The surface this nanobody covers on its target, a DUF982 domain-containing protein from Alphaproteobacteria, has three main parts: a strand near the N-terminus, a helix bearing charged and aromatic side chains, and the end of a later helix.

Target sequence: MTSNVTEADDSVWSSPVRVRVGYGFPETIHGPKEALEYLNWRWPVREGTYYLKALKECAACLQRKLPLERVRETFILASIEAKMLN

Starting nanobody: EVQLVESGGGLVQPGGSLRLSCAASGFTFSKYYMSWVRQAPGKGLEWIGRISDGGLTFYNPSLKSLVTISRDNSKNTLYLQMNSLRAEDTATYYCARLILFVADDGGYFIVAAYWGQGTTVTVSS

Computed backbone of the complex, before any changes:
Amino acid sequence: MTSNVTEADDSVWSSPVRVRVGYGFPETIHGPKEALEYLNWRWPVREGTYYLKALKECAACLQRKLPLERVRETFILASIEAKMLN
Amino acid sequence: EVQLVESGGGLVQPGGSLRLSCAASGFTFSKYYMSWVRQAPGKGLEWIGRISDGGLTFYNPSLKSLVTISRDNSKNTLYLQMNSLRAEDTATYYCARLILFVADDGGYFIVAAYWGQGTTVTVSS
């Protein structure tokens, strides 16, 4: 079975999400592309129901398979789960 | 025509600092992730880091404390600030424009689709 590969969509959310890891400065996440990168490179704990859901939904959104604002909601929930929502 | 032109390289003493620039033309610079990559003599390519279109940065963990990537979208220019330089930082430094790809299985990867010709940094006493 061969996976289809597409260039990641560059659409952004109408309202960004602000997050903070520990005592660091808040950072602004503008859309699913930045969110996917943050989940993979900066997330404090790589586990949790919403973390795993956000990973899947960001990837799907970048292939235009899910609405932008639904994925934003999931990313917010993942951020709350990880105690990062600012 | 996509063009990326690195500058600011040269000879620098150990412990010194240097700021490299990459002038971009032929595309809407503000819409693309950009990256710095280096190649030391006789070695393979080493990723330094990348910066999103919104300014979010991601670094090679081994270089994180030594480098800062920034961009000025009004000048179509990418920057690499390097501090506390050592002999092992001697390399040709390349600017690259990135494309992110996603797969049906949820995987993703990044391709450096366009490269500059590089600017050489030599660190020696």

The structures here are modeled, so read every effect on binding as a prediction rather than a measurement. Numbering runs sequentially along each chain, not by an antibody scheme, and all edits are to the binder.

At the start, the binder's CDR3 loop pairs backbone to backbone with target Asn4, Thr6 and Ala8, while CDR1 and CDR2 meet the helix carrying target Glu34, Glu37 and Trp41. Each mutant is compared with the working design, the best one so far.

Should we prioritize Phe58→Tyr/Val102→Met when choosing which binders to make?

Prediction: No, expected binding falls sharply. Binder Phe58 rests against target Glu37 and Trp41, and binder Val102 nestles among target Ala8, Leu62 and Gln63. The added hydroxyl or the longer methionine may fit poorly, but the mutant has no reliable pose to show which.

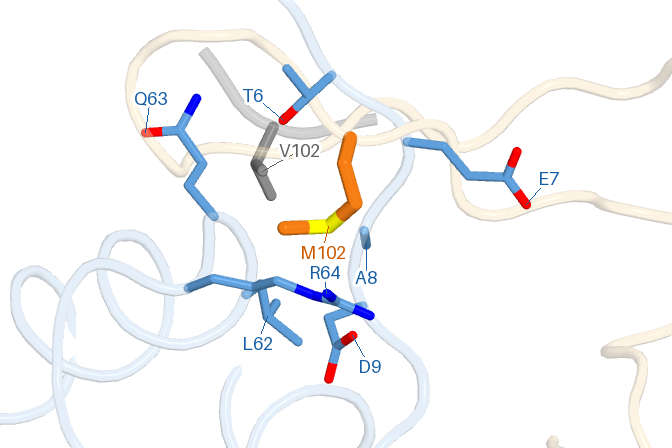
Val102→Met is laid onto the earlier pose near target Ala8, Leu62 and Gln63, with the old side chain gray, the new one orange and target residues blue. The close-ups each come from a single predicted structure, whose polar contacts are dashed; the text goes by what most predictions agree on, which may be fewer bonds.

Does Phe58→Leu/Phe109→Tyr compromise binding relative to the working design?

Prediction: Yes, modeled binding suffers badly. One edit removes the ring beside target Trp41, and the other adds a hydroxyl to the ring touching target Val5. The mutant cannot be placed with confidence, leaving the cause open.

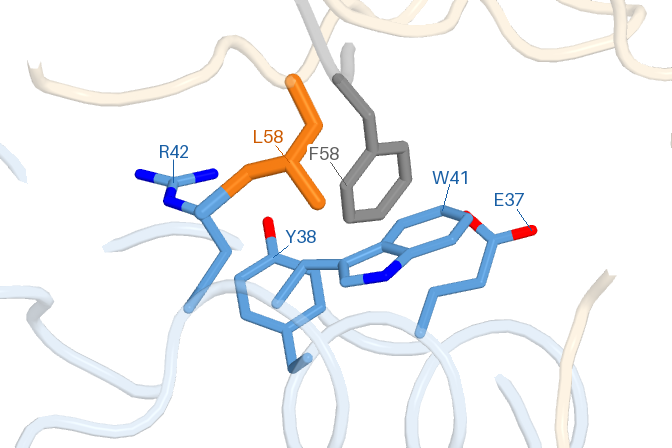
Phe58→Leu is shown beside target Glu37, Tyr38, Trp41 and Arg42.

How does binding shift, if at all, with Leu100→Ile/Val102→Pro?

Prediction: It is computed to shift far downward. The original residues form backbone hydrogen bonds with target Ala8 and Thr6, respectively. Proline lacks an amide hydrogen and could disrupt that pairing, though the new contacts are uncertain and isoleucine may share the blame.

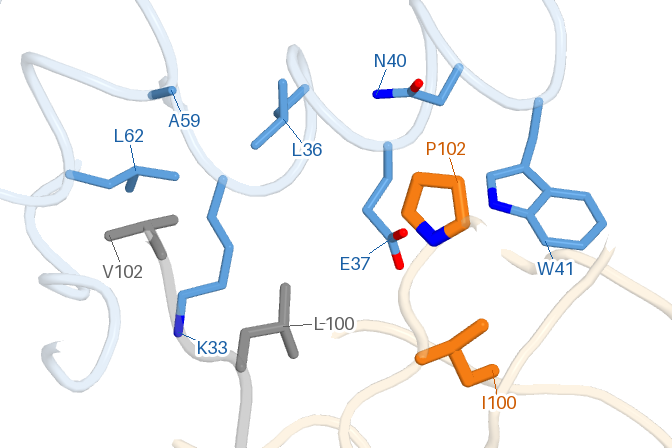
Leu100→Ile/Val102→Pro is overlaid on the earlier pose, with target Lys33, Glu37 and Leu62.

Would swapping the working design for Tyr33→Phe/Asp53→Pro improve our hit?

Prediction: No, it is a lateral change in expected binding. Binder Phe33 keeps tyrosine's contacts with target Lys33 and Glu37 and adds Glu34, suggesting the hydroxyl is dispensable. Proline removes a negative charge near that same Glu34 but hardly reaches it. Elsewhere, binder Lys31 gains a salt bridge to target Asp10, while binder Leu100 loses target Glu37. These shifts may cancel, and the starting design stays.

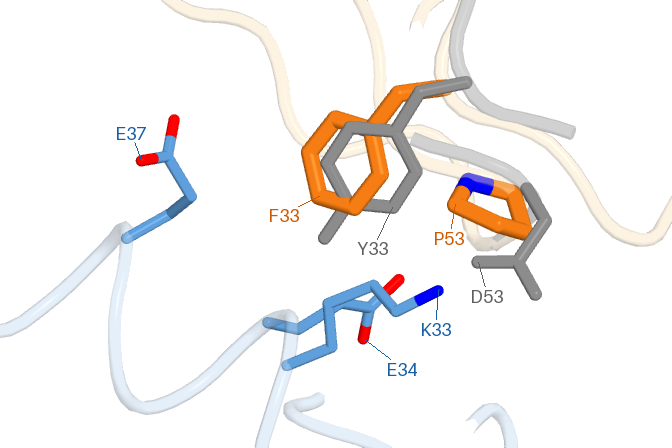
Tyr33→Phe/Asp53→Pro appears with target Lys33, Glu34 and Glu37.

Does Val102→Leu/Asp104→Glu deserve priority at the bench?

Prediction: No, computed binding drops steeply. Binder Asp104 hydrogen-bonds to target Asn4 and Gln63 and forms a salt bridge with target Lys65. Glutamate carries the charge farther out, while leucine changes the shape presented to target Leu62. Either could spoil a close fit, but no dependable pose emerges.

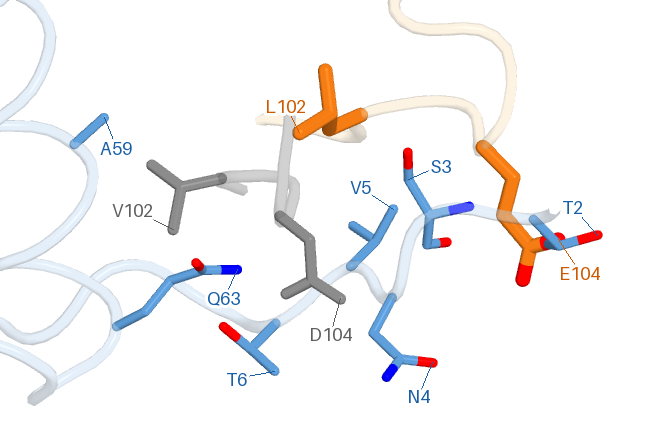
Val102→Leu/Asp104→Glu is superimposed on the earlier pose near target Asn4, Thr6 and Gln63.

Is binding compromised by Tyr33→Glu/Leu56→Asn?

Prediction: Yes, severely, in the model. Binder Tyr33 lies against target Lys33 and Glu37, and binder Leu56 against target Glu27 and Glu34. The new arrangement is unresolved, but giving up packing surface while adding an acid to this acidic patch is plausibly costly.

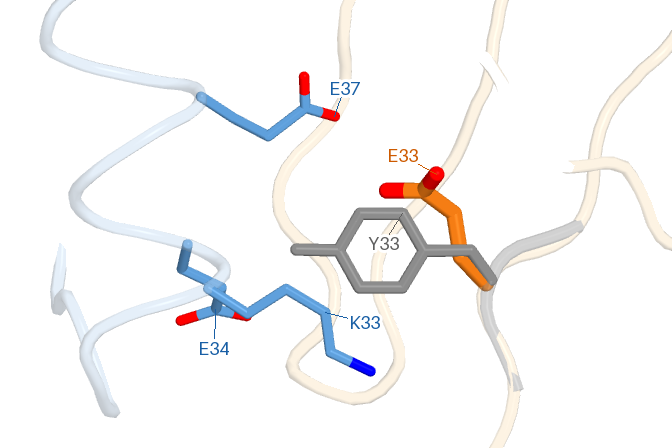
Tyr33→Glu is laid onto the earlier pose beside target Lys33, Glu34 and Glu37.

Can you tell which way binding moves, if at all, with Phe101→Leu/Asp104→Glu?

Prediction: Expected binding moves downward. Binder Phe101 lies along target Val5, Thr6 and Glu7, and the mutant's contacts cannot be trusted. Glutamate at binder position 104 has now appeared in two setbacks, hinting that aspartate's shorter reach matters, although neither isolates it.

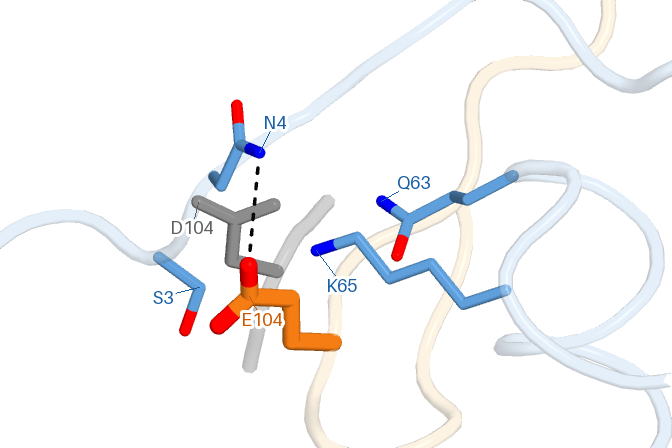
Asp104→Glu is shown among target Ser3, Asn4, Gln63 and Lys65.

Would adopting Ser52→Lys/Ala103→Tyr/Asp104→Leu improve our hit?

Prediction: No, it is a large computed setback. The edits remove the serine hydroxyl next to target Glu34 and the carboxylate paired with target Lys65, and put a bulky ring where alanine only grazed the target's N-terminus. Lost polar bonds or crowding could be responsible, though no convincing complex is available to check.

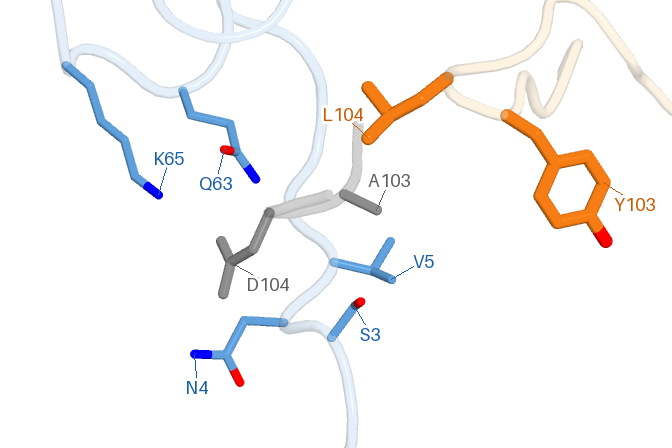
Ala103→Tyr/Asp104→Leu is overlaid on the earlier pose near target Asn4, Gln63 and Lys65.

Should Asp104→Ser/Tyr108→Thr move up our list of binders to make?

Prediction: No, modeled binding falls. Binder Tyr108 covers target Leu36, Glu37 and Asn40 and hydrogen-bonds to that glutamate. The mutant's placement is uncertain, but threonine probably cannot span this patch, and serine cannot replace aspartate's salt bridge.

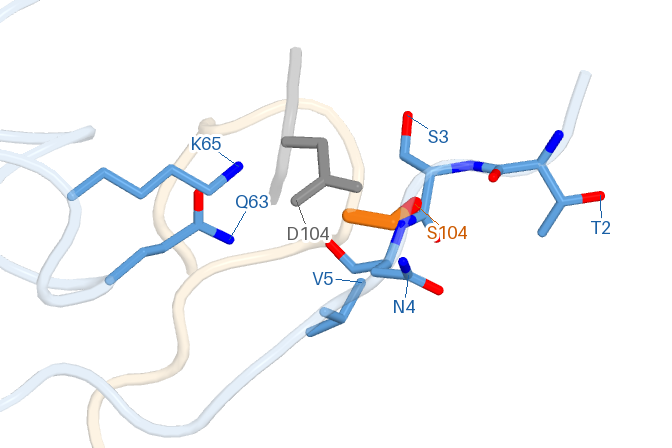
Asp104→Ser is superimposed on the earlier pose beside target Asn4, Gln63 and Lys65.

Does Gly54→Met/Thr57→Leu/Phe109→Tyr cost us any binding?

Prediction: Yes, binding is expected to weaken. Binder Gly54 makes a backbone hydrogen bond to target Glu34, whereas methionine instead leans on target His30 and Glu34. Binder Leu57 retains the backbone bond to target Arg42, and binder Tyr109 still touches target Val5. The lost bond is one possible cause, but three edits came together.

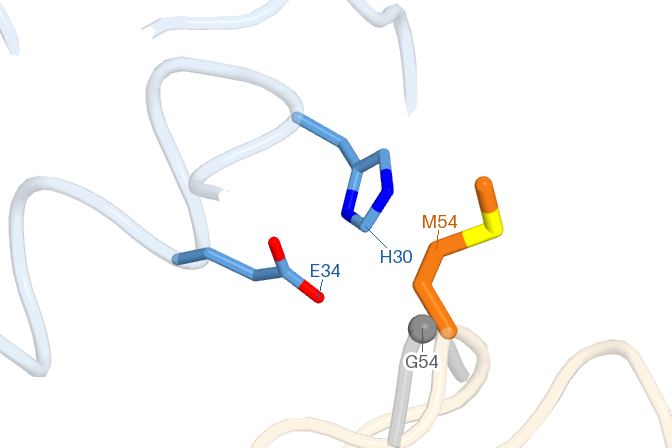
Gly54→Met appears next to target His30 and Glu34.

What shift in binding, if any, comes with Ile99→Lys/Leu100→Phe/Val102→Ile?

Prediction: Modeled binding shifts upward, and this mutant becomes the working design. Binder Ile102 keeps valine's contacts and also reaches target Ala59, perhaps because it adds a carbon while retaining the beta branching that suits strands. Binder Phe100 preserves leucine's backbone pairing and its contacts with target Lys33 and Glu37. Binder Lys99 only brushes target Glu7, where isoleucine had rested. The credit belongs to the set.

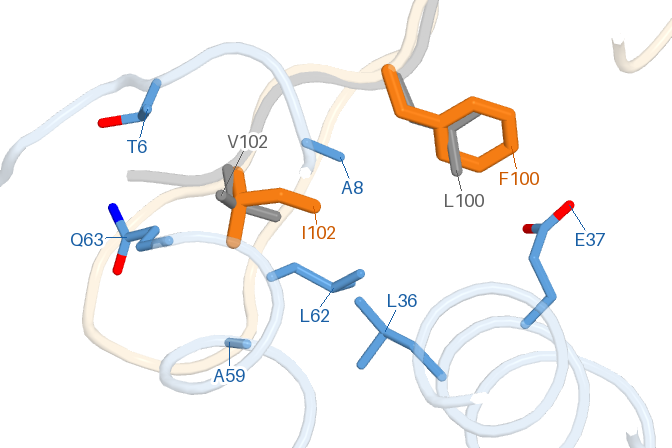
Leu100→Phe/Val102→Ile is shown with target Ala8, Glu37, Ala59 and Leu62.

Would trading the working design for Tyr33→His/Phe100→Leu/Ala103→Glu give us a better hit?

Prediction: No, expected binding takes a major step back. Binder Tyr33 and Phe100 both touch target Lys33 and Glu37, so smaller replacements may cover that helix less well. Glutamate also adds charge where alanine made little contact. Without a credible pose, these remain guesses.

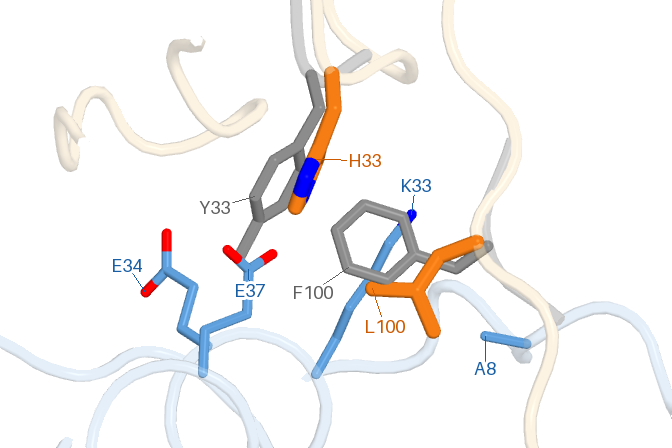
Tyr33→His/Phe100→Leu appears beside target Ala8, Lys33, Glu34 and Glu37.

Should we give Tyr108→Met/Phe109→Trp priority for production?

Prediction: No, computed binding falls a long way. Methionine still touches target Leu36 and Glu37 but loses tyrosine's hydrogen bond and its contact with target Asn40. Tryptophan gives up target Val5 and finds no lasting partner. The disturbance seems to spread, as binder Ile102 loses its bond to target Gln63 and binder Asp104 its salt bridge to target Lys65.

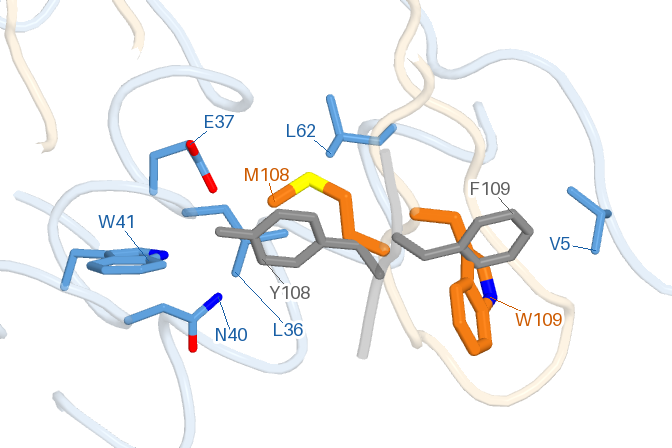
Tyr108→Met/Phe109→Trp is drawn with target Val5, Leu36, Glu37 and Asn40.

Does Phe58→Leu/Phe100→Leu compromise binding?

Prediction: Yes, modeled binding is weaker. Both leucines keep the old contacts, with binder Leu58 adding target Arg42 and binder Leu100 adding target Ala8. The contacts therefore do not explain the decline.

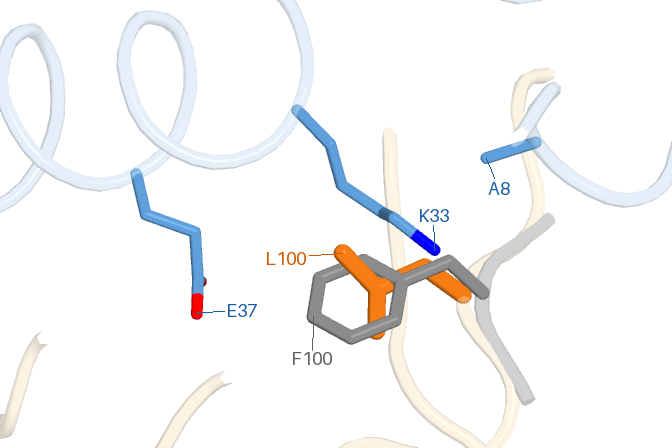
Phe100→Leu is shown near target Ala8, Lys33 and Glu37.

How does binding respond, if at all, to Phe58→Ile/Ala103→Ser?

Prediction: It is expected to rise, and both edits join the working design. Binder Ile58 keeps target Glu37 and Trp41 and adds Arg42, while binder Ser103, like alanine, only skims the surface. Binder Pro61 now meets target Trp41, although binder Leu56 loses target Glu27. Leucine at position 58 reached the same partners in a losing mutant, so isoleucine's shape may matter, but the accompanying edits differ too.

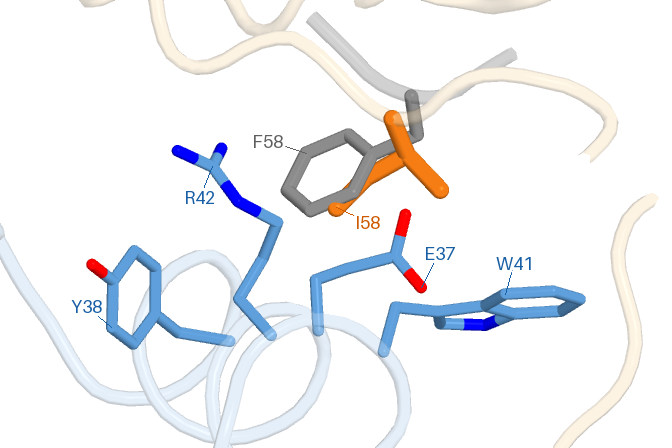
Phe58→Ile appears with target Glu37, Tyr38, Trp41 and Arg42.

Would switching to Phe101→Leu/Ile110→Phe improve our hit?

Prediction: Yes, computed binding improves, and both edits are kept. Binder Phe110 settles against target Glu37, which isoleucine scarcely reached. Binder Leu101 holds target Val5 and Glu7 but releases Thr6. Nearby, binder Phe100 trades target Glu37 for packing against Ala8 and Leu62, while binder Ile58 loses target Arg42 and binder Asp104 its bond to target Gln63. The repacking may outweigh those losses. Leucine's presence here also suggests that its earlier setback owed more to Asp104→Glu, though the background has changed.

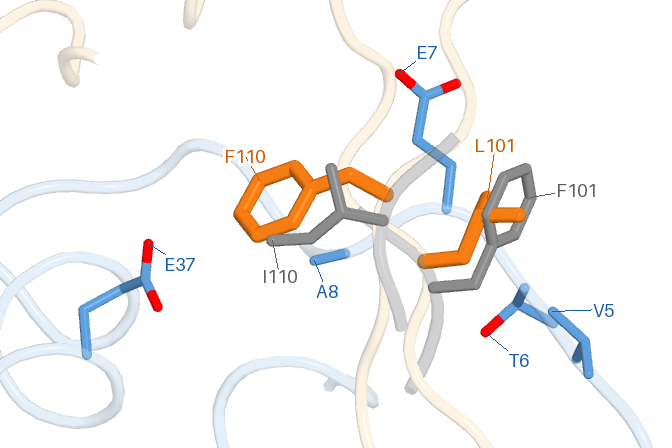
Phe101→Leu/Ile110→Phe is shown with target Val5, Thr6, Glu7 and Glu37.

The best design overall carries Phe58→Ile/Ile99→Lys/Leu100→Phe/Phe101→Leu/Val102→Ile/Ala103→Ser/Ile110→Phe and is predicted to bind far better than the start.

Final nanobody: EVQLVESGGGLVQPGGSLRLSCAASGFTFSKYYMSWVRQAPGKGLEWIGRISDGGLTIYNPSLKSLVTISRDNSKNTLYLQMNSLRAEDTATYYCARLKFLISDDGGYFFVAAYWGQGTTVTVSS

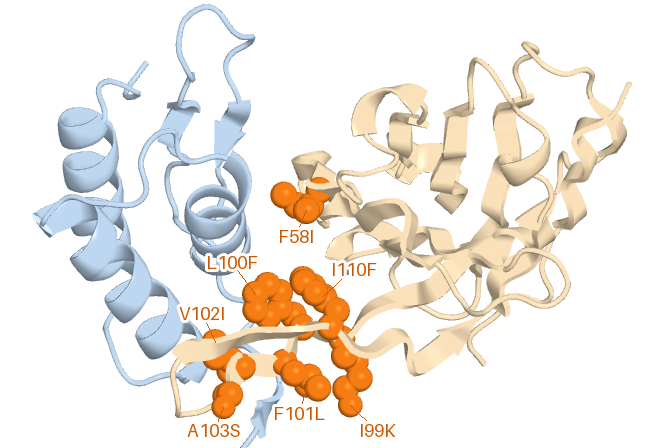
The whole final complex shows the target in pale blue and the binder in pale orange, with side chains that differ from the start as orange spheres.

So what does this target want from a binder? The predictions favor a CDR3 whose backbone at positions 100, 102 and 104 pairs with target Ala8, Thr6 and Asn4. The preferred side chains there are an aromatic phenylalanine, a beta-branched isoleucine and a short, acidic aspartate, respectively, with hydrophobic binder Leu101 and Phe109 covering target Val5.

Along the helix, they favor rings at binder positions 33, 108 and 110 around target Glu37, and isoleucine at 58 against target Trp41. The best model also retains binder Arg50's salt bridge to target Glu37 and the hydrogen bonds from small binder Ser52 and Gly54 to target Glu34.

Because edits always came in combination, the warnings are tentative. In the binder, the predictions disfavor methionine, leucine or proline at 102, replacing Asp104 or Gly54, removing the ring at 108, enlarging Phe109, and placing glutamate or histidine at 33.